# Mutating a minibinder against a polymerase beta nucleotidyltransferase domain protein

The target is a polymerase beta nucleotidyltransferase domain-containing protein from Methanomicrobiales.

Target sequence: MAGRTLTRTARETIVAILTQNDAEWIAIFGSYARGSAGPASDIDILVRFARKKSLFSLVRIEDELARALRMKVDLVTENAVSPYLADAIYRDAVVIYDAGGPRVSSPHP

Starting binder: PTKEEREALEEAFEQLLEHKGEIDAVKSPKVKEEYYEKARKIKKKFKKEFVRKFGKEALEKNLGIIESLFSIVSN

Structure prediction before any mutation:
Amino acid sequence: MAGRTLTRTARETIVAILTQNDAEWIAIFGSYARGSAGPASDIDILVRFARKKSLFSLVRIEDELARALRMKVDLVTENAVSPYLADAIYRDAVVIYDAGGPRVSSPHP
Amino acid sequence: PTKEEREALEEAFEQLLEHKGEIDAVKSPKVKEEYYEKARKIKKKFKKEFVRKFGKEALEKNLGIIESLFSIVSN
Repeated sequence: MAGRTLTRTARETIVAILTQNDAEWIAIFGSYARGSAGPASDIDILVRFARKKSLFSLVRIEDELARALRMKVDLVTENAVSPYLADAIYRDAVVIYDAGGPRVSSPHP
Repeated sequence: PTKEEREALEEAFEQLLEHKGEIDAVKSPKVKEEYYEKARKIKKKFKKEFVRKFGKEALEKNLGIIESLFSIVSN
């Protein structure tokens, strides 16, 4: 086993909290997306909200995620990433939620 | 600072002014301290996002302005 990946329970928790806060699109990037996370690794989450969130809202949501997951969380909005860094982030990103297309349950992801 | 950097700083300032009004409305010293602690977390998050958006050199160049903006919500 090379490293840690995102568990199903953690994924469901992330989606529940973020969609409760009007997230339209959610992806994991960084070491958890690559499967190379260690025990102390932060979970890097890229999110698009339906409406812009204040700094205070972002910190509140990030803290809620961290408490629910019992892990350090780095919550990043799409518009907080320079175009230069965006390519590297999207290359690794694993989409875990997309409101644009309701997904019918399928045994083959 | 660049135009985008100025816009980010102005946007943060608008949010900080709003929250200063909330802090000033609080009567309890213990609750005020909770707001100041939240403000410290917000400053840390803003700096991380500033670096992610504009780079570390831009943060260093703008650090004085950032500290001044956040001073309005500090004790």

All structures and outcomes here come from computed predictions of the interface, with nothing measured.

## Step 1: Q15V and K53M

With Q15V in helix 1 and K53M in helix 2, predicted binding is weaker than for the starting binder, our initial baseline. Q15 rests on target S54 and hydrogen-bonds to the backbone of target L55, whereas valine lies against target F56. Methionine preserves K53's contact with target A80 but drops its hydrogen bond to the target's N79 backbone. Either lost bond could account for the result, and the pair is set aside.

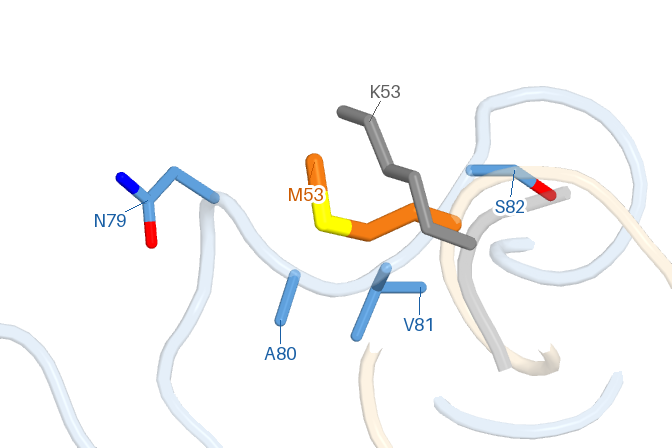
K53M beside target N79, A80, V81 and S82, with the old side chain gray, the new one orange and target residues blue. The close-ups each come from a single predicted structure, whose polar contacts are dashed; the text counts only contacts that most of the models share.

## Step 2: Q15Y and K41L

Combining Q15Y with K41L makes the modelled interface deteriorate sharply. In the baseline, K41 on helix 2 lies against target V59 and forms a salt bridge with target D63. The variant cannot be placed reliably, so its contacts are unknown. Leucine cannot supply that charge, however, and tyrosine may fit poorly in glutamine's place. Neither is kept.

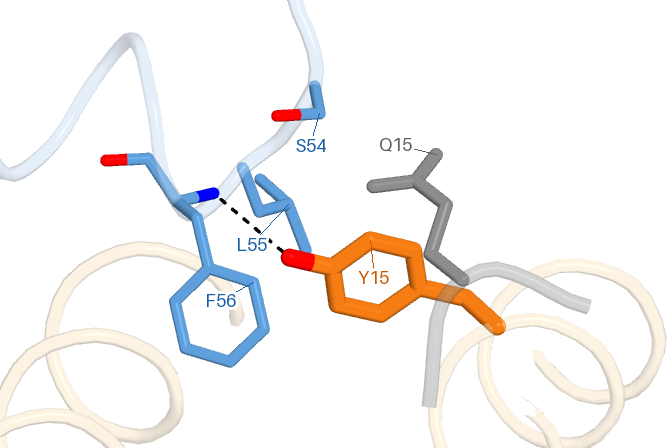
Q15Y with target S54, L55 and F56.

## Step 3: E11D and K48F

E11D in helix 1 and K48F in helix 2 together give weaker predicted binding, and the baseline stands. Aspartate retains glutamate's salt bridge to target K52. Binder K48 only grazes target D74, and phenylalanine finds no consistent partner. A shorter acid or an unburied ring might be costly, but the contacts do not settle it.

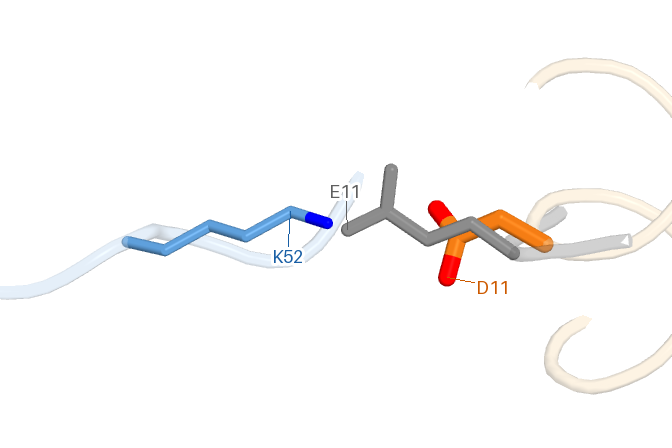
E11D next to target K52.

## Step 4: H19R

Predicted binding is much weaker with H19R alone, so it is dropped. The histidine, on helix 1, sits against target F56, while the arginine variant has no dependable docking arrangement. A long, charged side chain may be a poor replacement for a compact ring beside this aromatic residue.

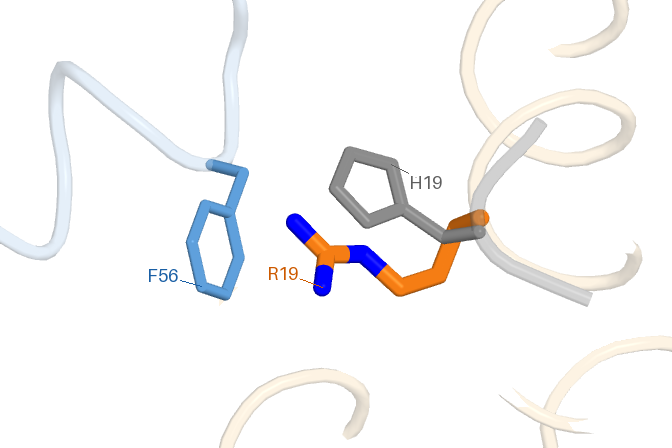
H19R next to target F56.

## Step 5: L16W

The modelled interface deteriorates with L16W in helix 1. Leucine just brushes target F56, and tryptophan, despite its size, makes no lasting contact with the target. The added bulk apparently does not become useful packing surface, and L16 stays.

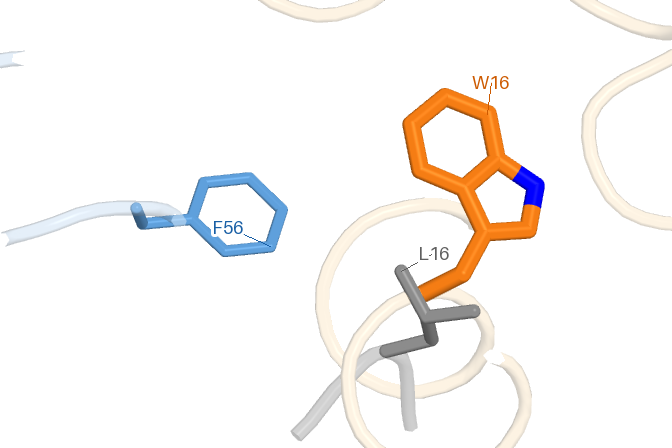
L16W shown with target F56.

## Step 6: H19F and R52V

H19F paired with R52V leaves predicted binding far weaker. In the baseline, H19 meets target F56, and binder R52 on helix 2 forms a salt bridge with target D74 while lying against target V76. The variant yields no trustworthy placement. Valine lacks arginine's charge and reach, but its effect cannot be separated from that of H19F. Both are discarded.

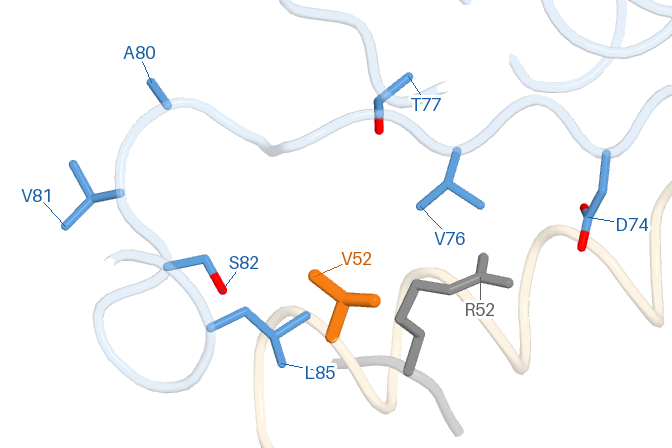
R52V near target D74, V76, A80 and L85.

## Step 7: Q15W

With Q15W alone, the modelled interface deteriorates severely. The binder's position becomes uncertain, so no contacts can be assigned to tryptophan. Valine, tyrosine and tryptophan all lack the amide that bonds to the target's L55 backbone, which suggests that this bond matters, although only this step isolates the position. Q15 remains.

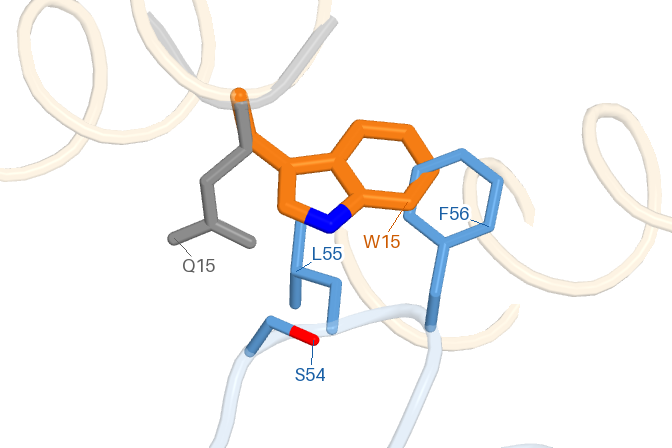
Q15W laid onto the earlier design's pose, with target S54, L55 and F56.

## Step 8: I42V

With I42V in helix 2, the modelled interface improves greatly. Both side chains sit against the hydrophobic patch formed by target L55, F56 and V59, so a change of partners is not the explanation. Valine keeps the beta branch and is one carbon smaller, which may let the helix settle more comfortably against the target. This variant becomes the baseline.

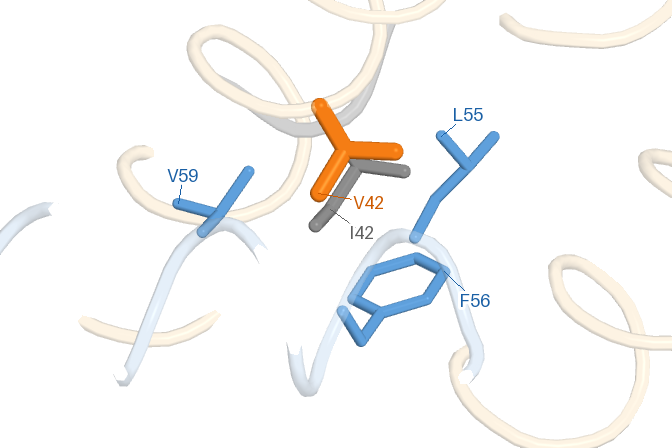
I42V against target L55, F56 and V59.

## Step 9: A39Q

A39Q, also in helix 2, weakens predicted binding relative to the new baseline. Alanine and glutamine both lie at the very edge of target F56. Elsewhere, binder R52 picks up a contact with target L85. These contacts offer no clear reason for the decline, and A39 is retained.

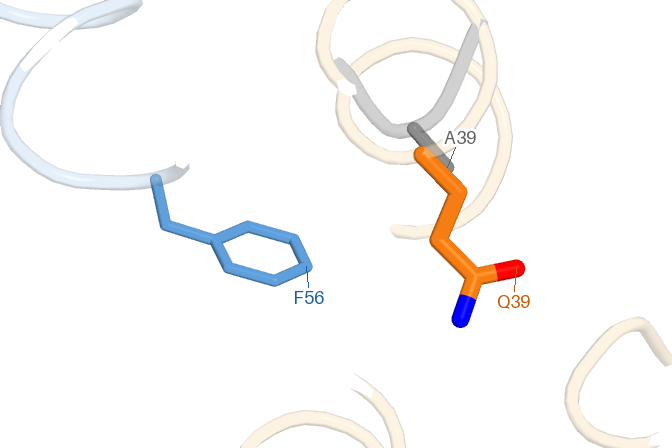
A39Q beside target F56.

## Step 10: V42W and E49F

Introducing V42W and E49F into helix 2 makes predicted binding much weaker. Tryptophan still meets target F56 and V59 but loses valine's contact with target L55. Phenylalanine rests on target A80, as glutamate does. Crowding at position 42 would agree with the preference for valine over isoleucine, though E49F may contribute. The baseline is unchanged.

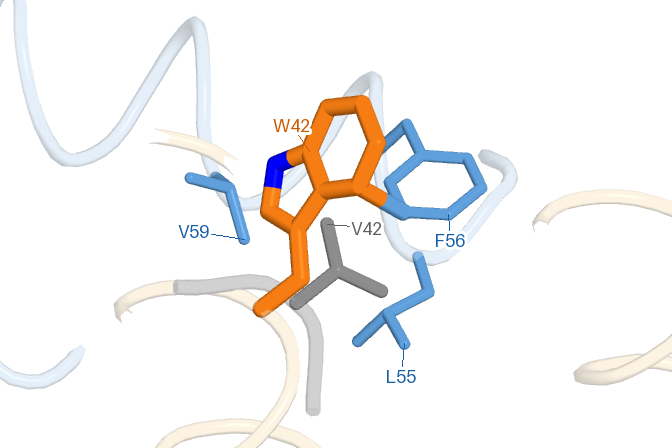
V42W against target L55, F56 and V59.

## Step 11: Y35L and K38L

Y35L and K38L, both in helix 2, make predicted binding stronger. Position 35 has no consistent target contact before or after. At position 38, lysine touches target F56, whereas leucine also reaches target V59 and R60. Broader nonpolar packing along the target helix is a plausible cause, although an indirect effect of Y35L cannot be excluded. Both mutations join the baseline.

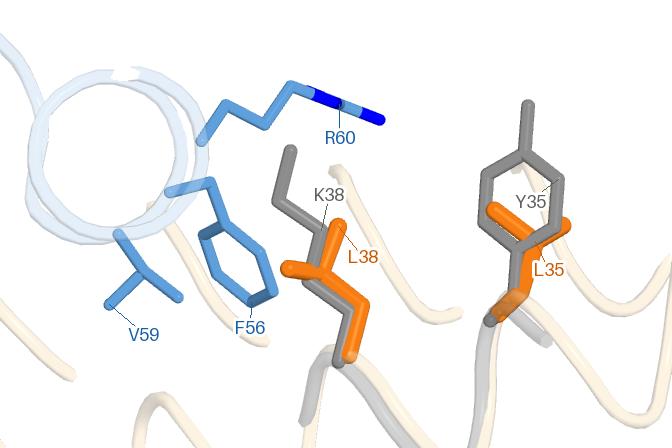
K38L and Y35L with target F56, V59 and R60.

## Step 12: L38Y and V42L

The modelled interface deteriorates markedly when L38Y accompanies V42L. Both positions keep their partners, and tyrosine adds a hydrogen bond to the backbone of target F56. Binder K45 gains contact with target L55, while binder L16, which in this baseline lies against target F56, loses that contact. The larger side chains may shift how the helices sit, outweighing the new bond. Neither is carried forward.

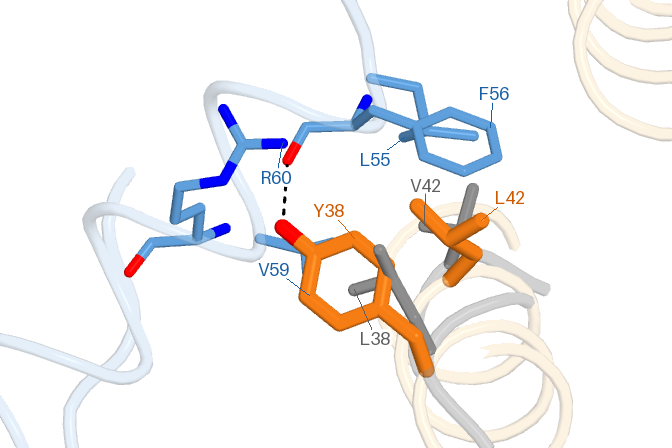
L38Y and V42L with target L55, F56, V59 and R60.

## Step 13: H19D and K48R

For H19D with K48R, predicted binding is far weaker, and the baseline holds. Aspartate stays against target F56 and adds a hydrogen bond to target S54, while arginine loses K48's marginal contact with target D74.

The neighbours rearrange too. Binder Q15 trades its hydrogen bond to the target's L55 backbone for simple packing, and target F56 leaves binder Q15 and L16 and meets binder I23 and L35. A charge beside F56 may be displacing helix 1, though K48R is a confounder.

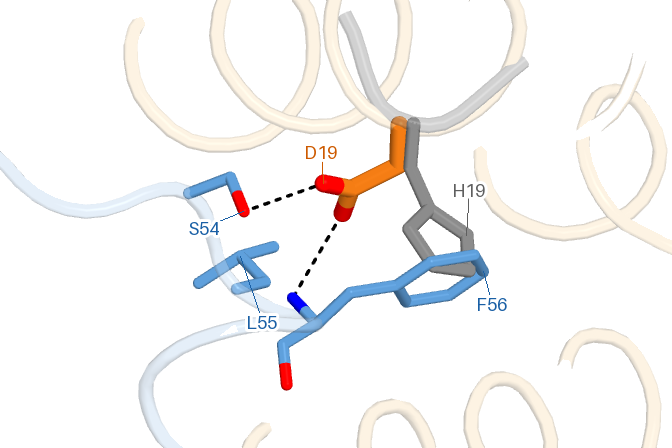
H19D with target S54, L55 and F56, the old binder laid onto the new pose.

## Step 14: E11H and L38I

After E11H and L38I, the modelled interface deteriorates. Histidine scarcely reaches target K52, and glutamate's salt bridge is gone. Isoleucine holds on to target F56 but loses target V59 and R60, perhaps because it branches closer to the backbone than leucine. Either loss could matter, and the pair is rejected.

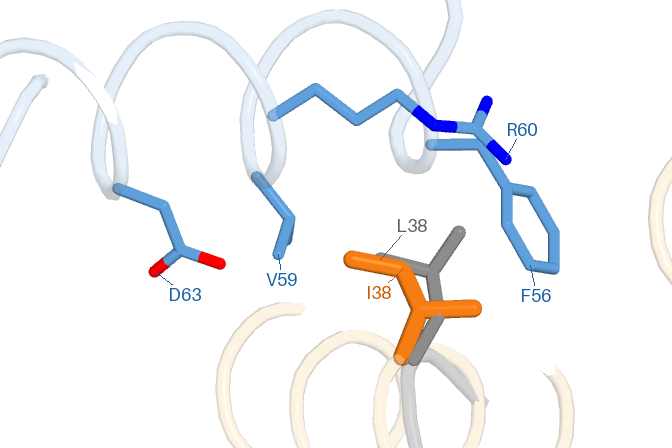
L38I near target F56, V59, R60 and D63.

## Step 15: H19W

On its own, H19W gives weaker predicted binding. Tryptophan lies against target F56 as histidine does, but binder Q15 loses its contact with that ring, possibly through crowding. Histidine stays; its compact, polar ring seems to suit this site, given that no variant replacing it comes out ahead.

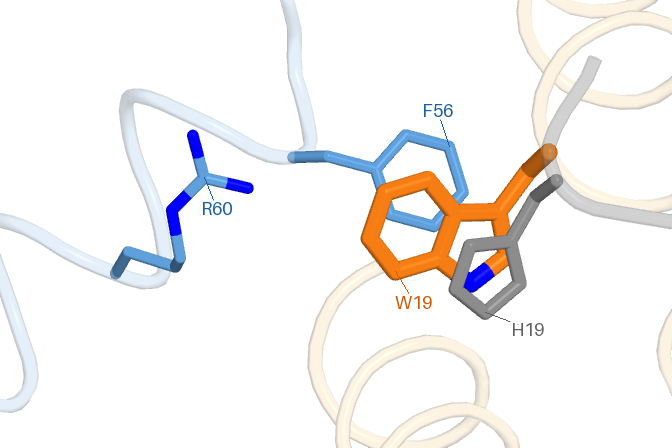
H19W with target F56 and R60.

## Step 16: L16K and R52N

L16K together with R52N causes a large deterioration in the modelled interface. Lysine only skims target F56, where leucine packs against it. Asparagine makes a backbone hydrogen bond with target S82 but gives up arginine's salt bridge to target D74 and its contact with target V76. Binder K45 also stops packing against target E62. Lost nonpolar cover and lost charge pairing may both contribute, and neither mutation is kept.

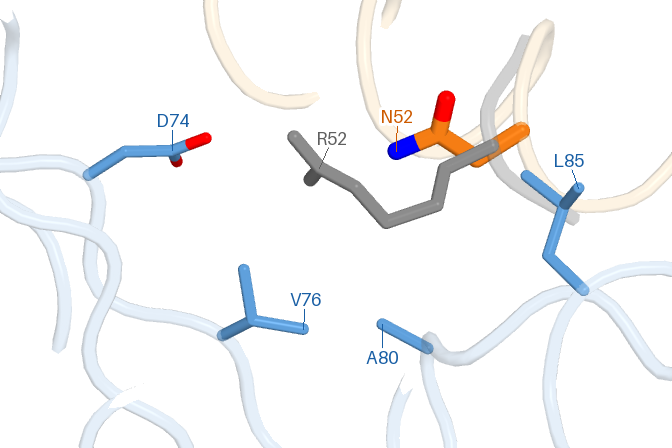
R52N near target D74, V76, A80 and L85.

## Step 17: A12I and K53M

Predicted binding is stronger with A12I in helix 1 and K53M in helix 2, and both are kept. Alanine has no regular target partner, whereas isoleucine reaches target L55. Methionine exchanges lysine's hydrogen bond to the target's N79 backbone for packing against target A80. Binder K45 also gains contact with target L55, and binder R52 forms a backbone-to-backbone hydrogen bond with target S82.

Since K53M also appears in the less favorable pair of step 1, its companion mutation or the background probably matters. Fuller burial of L55 is a reasonable explanation, but neither mutation is tested alone.

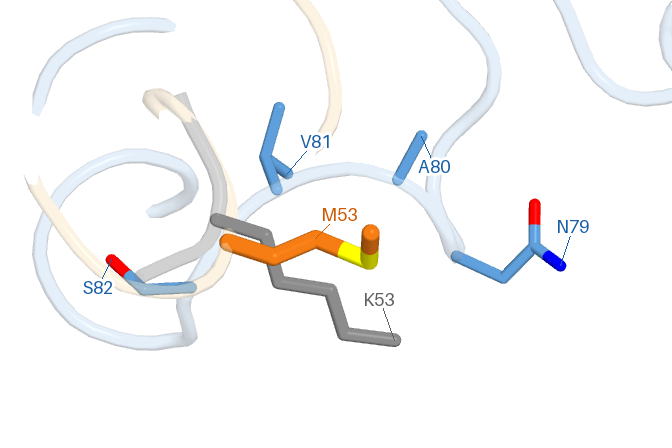
K53M with target N79, A80, V81 and S82.

## The final design

The best design overall comes from step 17 and carries A12I, Y35L, K38L, I42V and K53M. Its interface is modelled with confidence, and its predicted binding is much stronger than that of the starting binder.

Final binder: PTKEEREALEEIFEQLLEHKGEIDAVKSPKVKEELYELARKVKKKFKKEFVRMFGKEALEKNLGIIESLFSIVSN

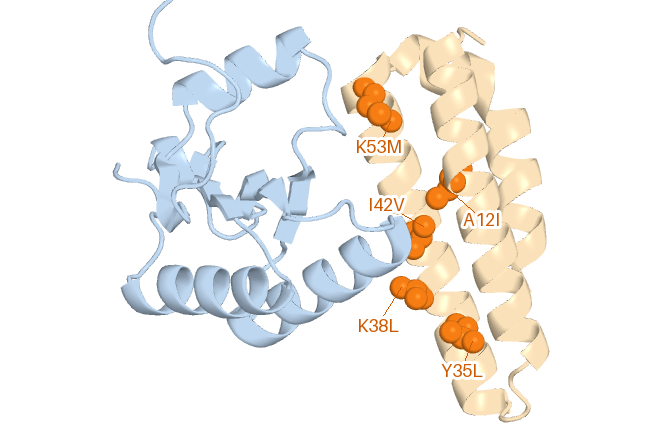
The whole final complex, with the target pale blue, the binder pale orange and side chains that differ from the start as orange spheres.

## What this target wants from a binder

The predictions favor closely fitted nonpolar cover over target L55, F56 and V59. The clearest preference is for a small valine at binder position 42. Around it, binder I12 and F46 meet target L55, while binder L16, H19 and L38 meet target F56, with L38 extending to target V59 and R60.

Around that patch, the favored designs keep their polar partners. Binder Q15 hydrogen-bonds to the target's L55 backbone, and acidic E11 pairs with target K52. On helix 2, K41 pairs with target D63, K45 with target E62 and D74, and R52 with target D74, while E49 and M53 rest on target A80. Binder K45 and F46 are never varied, so their importance is inferred from contacts alone.

The predictions disfavor tryptophan at binder positions 15, 16 and 19, arginine at 19, glutamine at 39 and side chains larger than valine at 42. Variants that remove a salt bridge also fare worse, though always alongside a second mutation. An extra hydrogen bond is no assurance of a better modelled interface when the packing around target F56 is disturbed.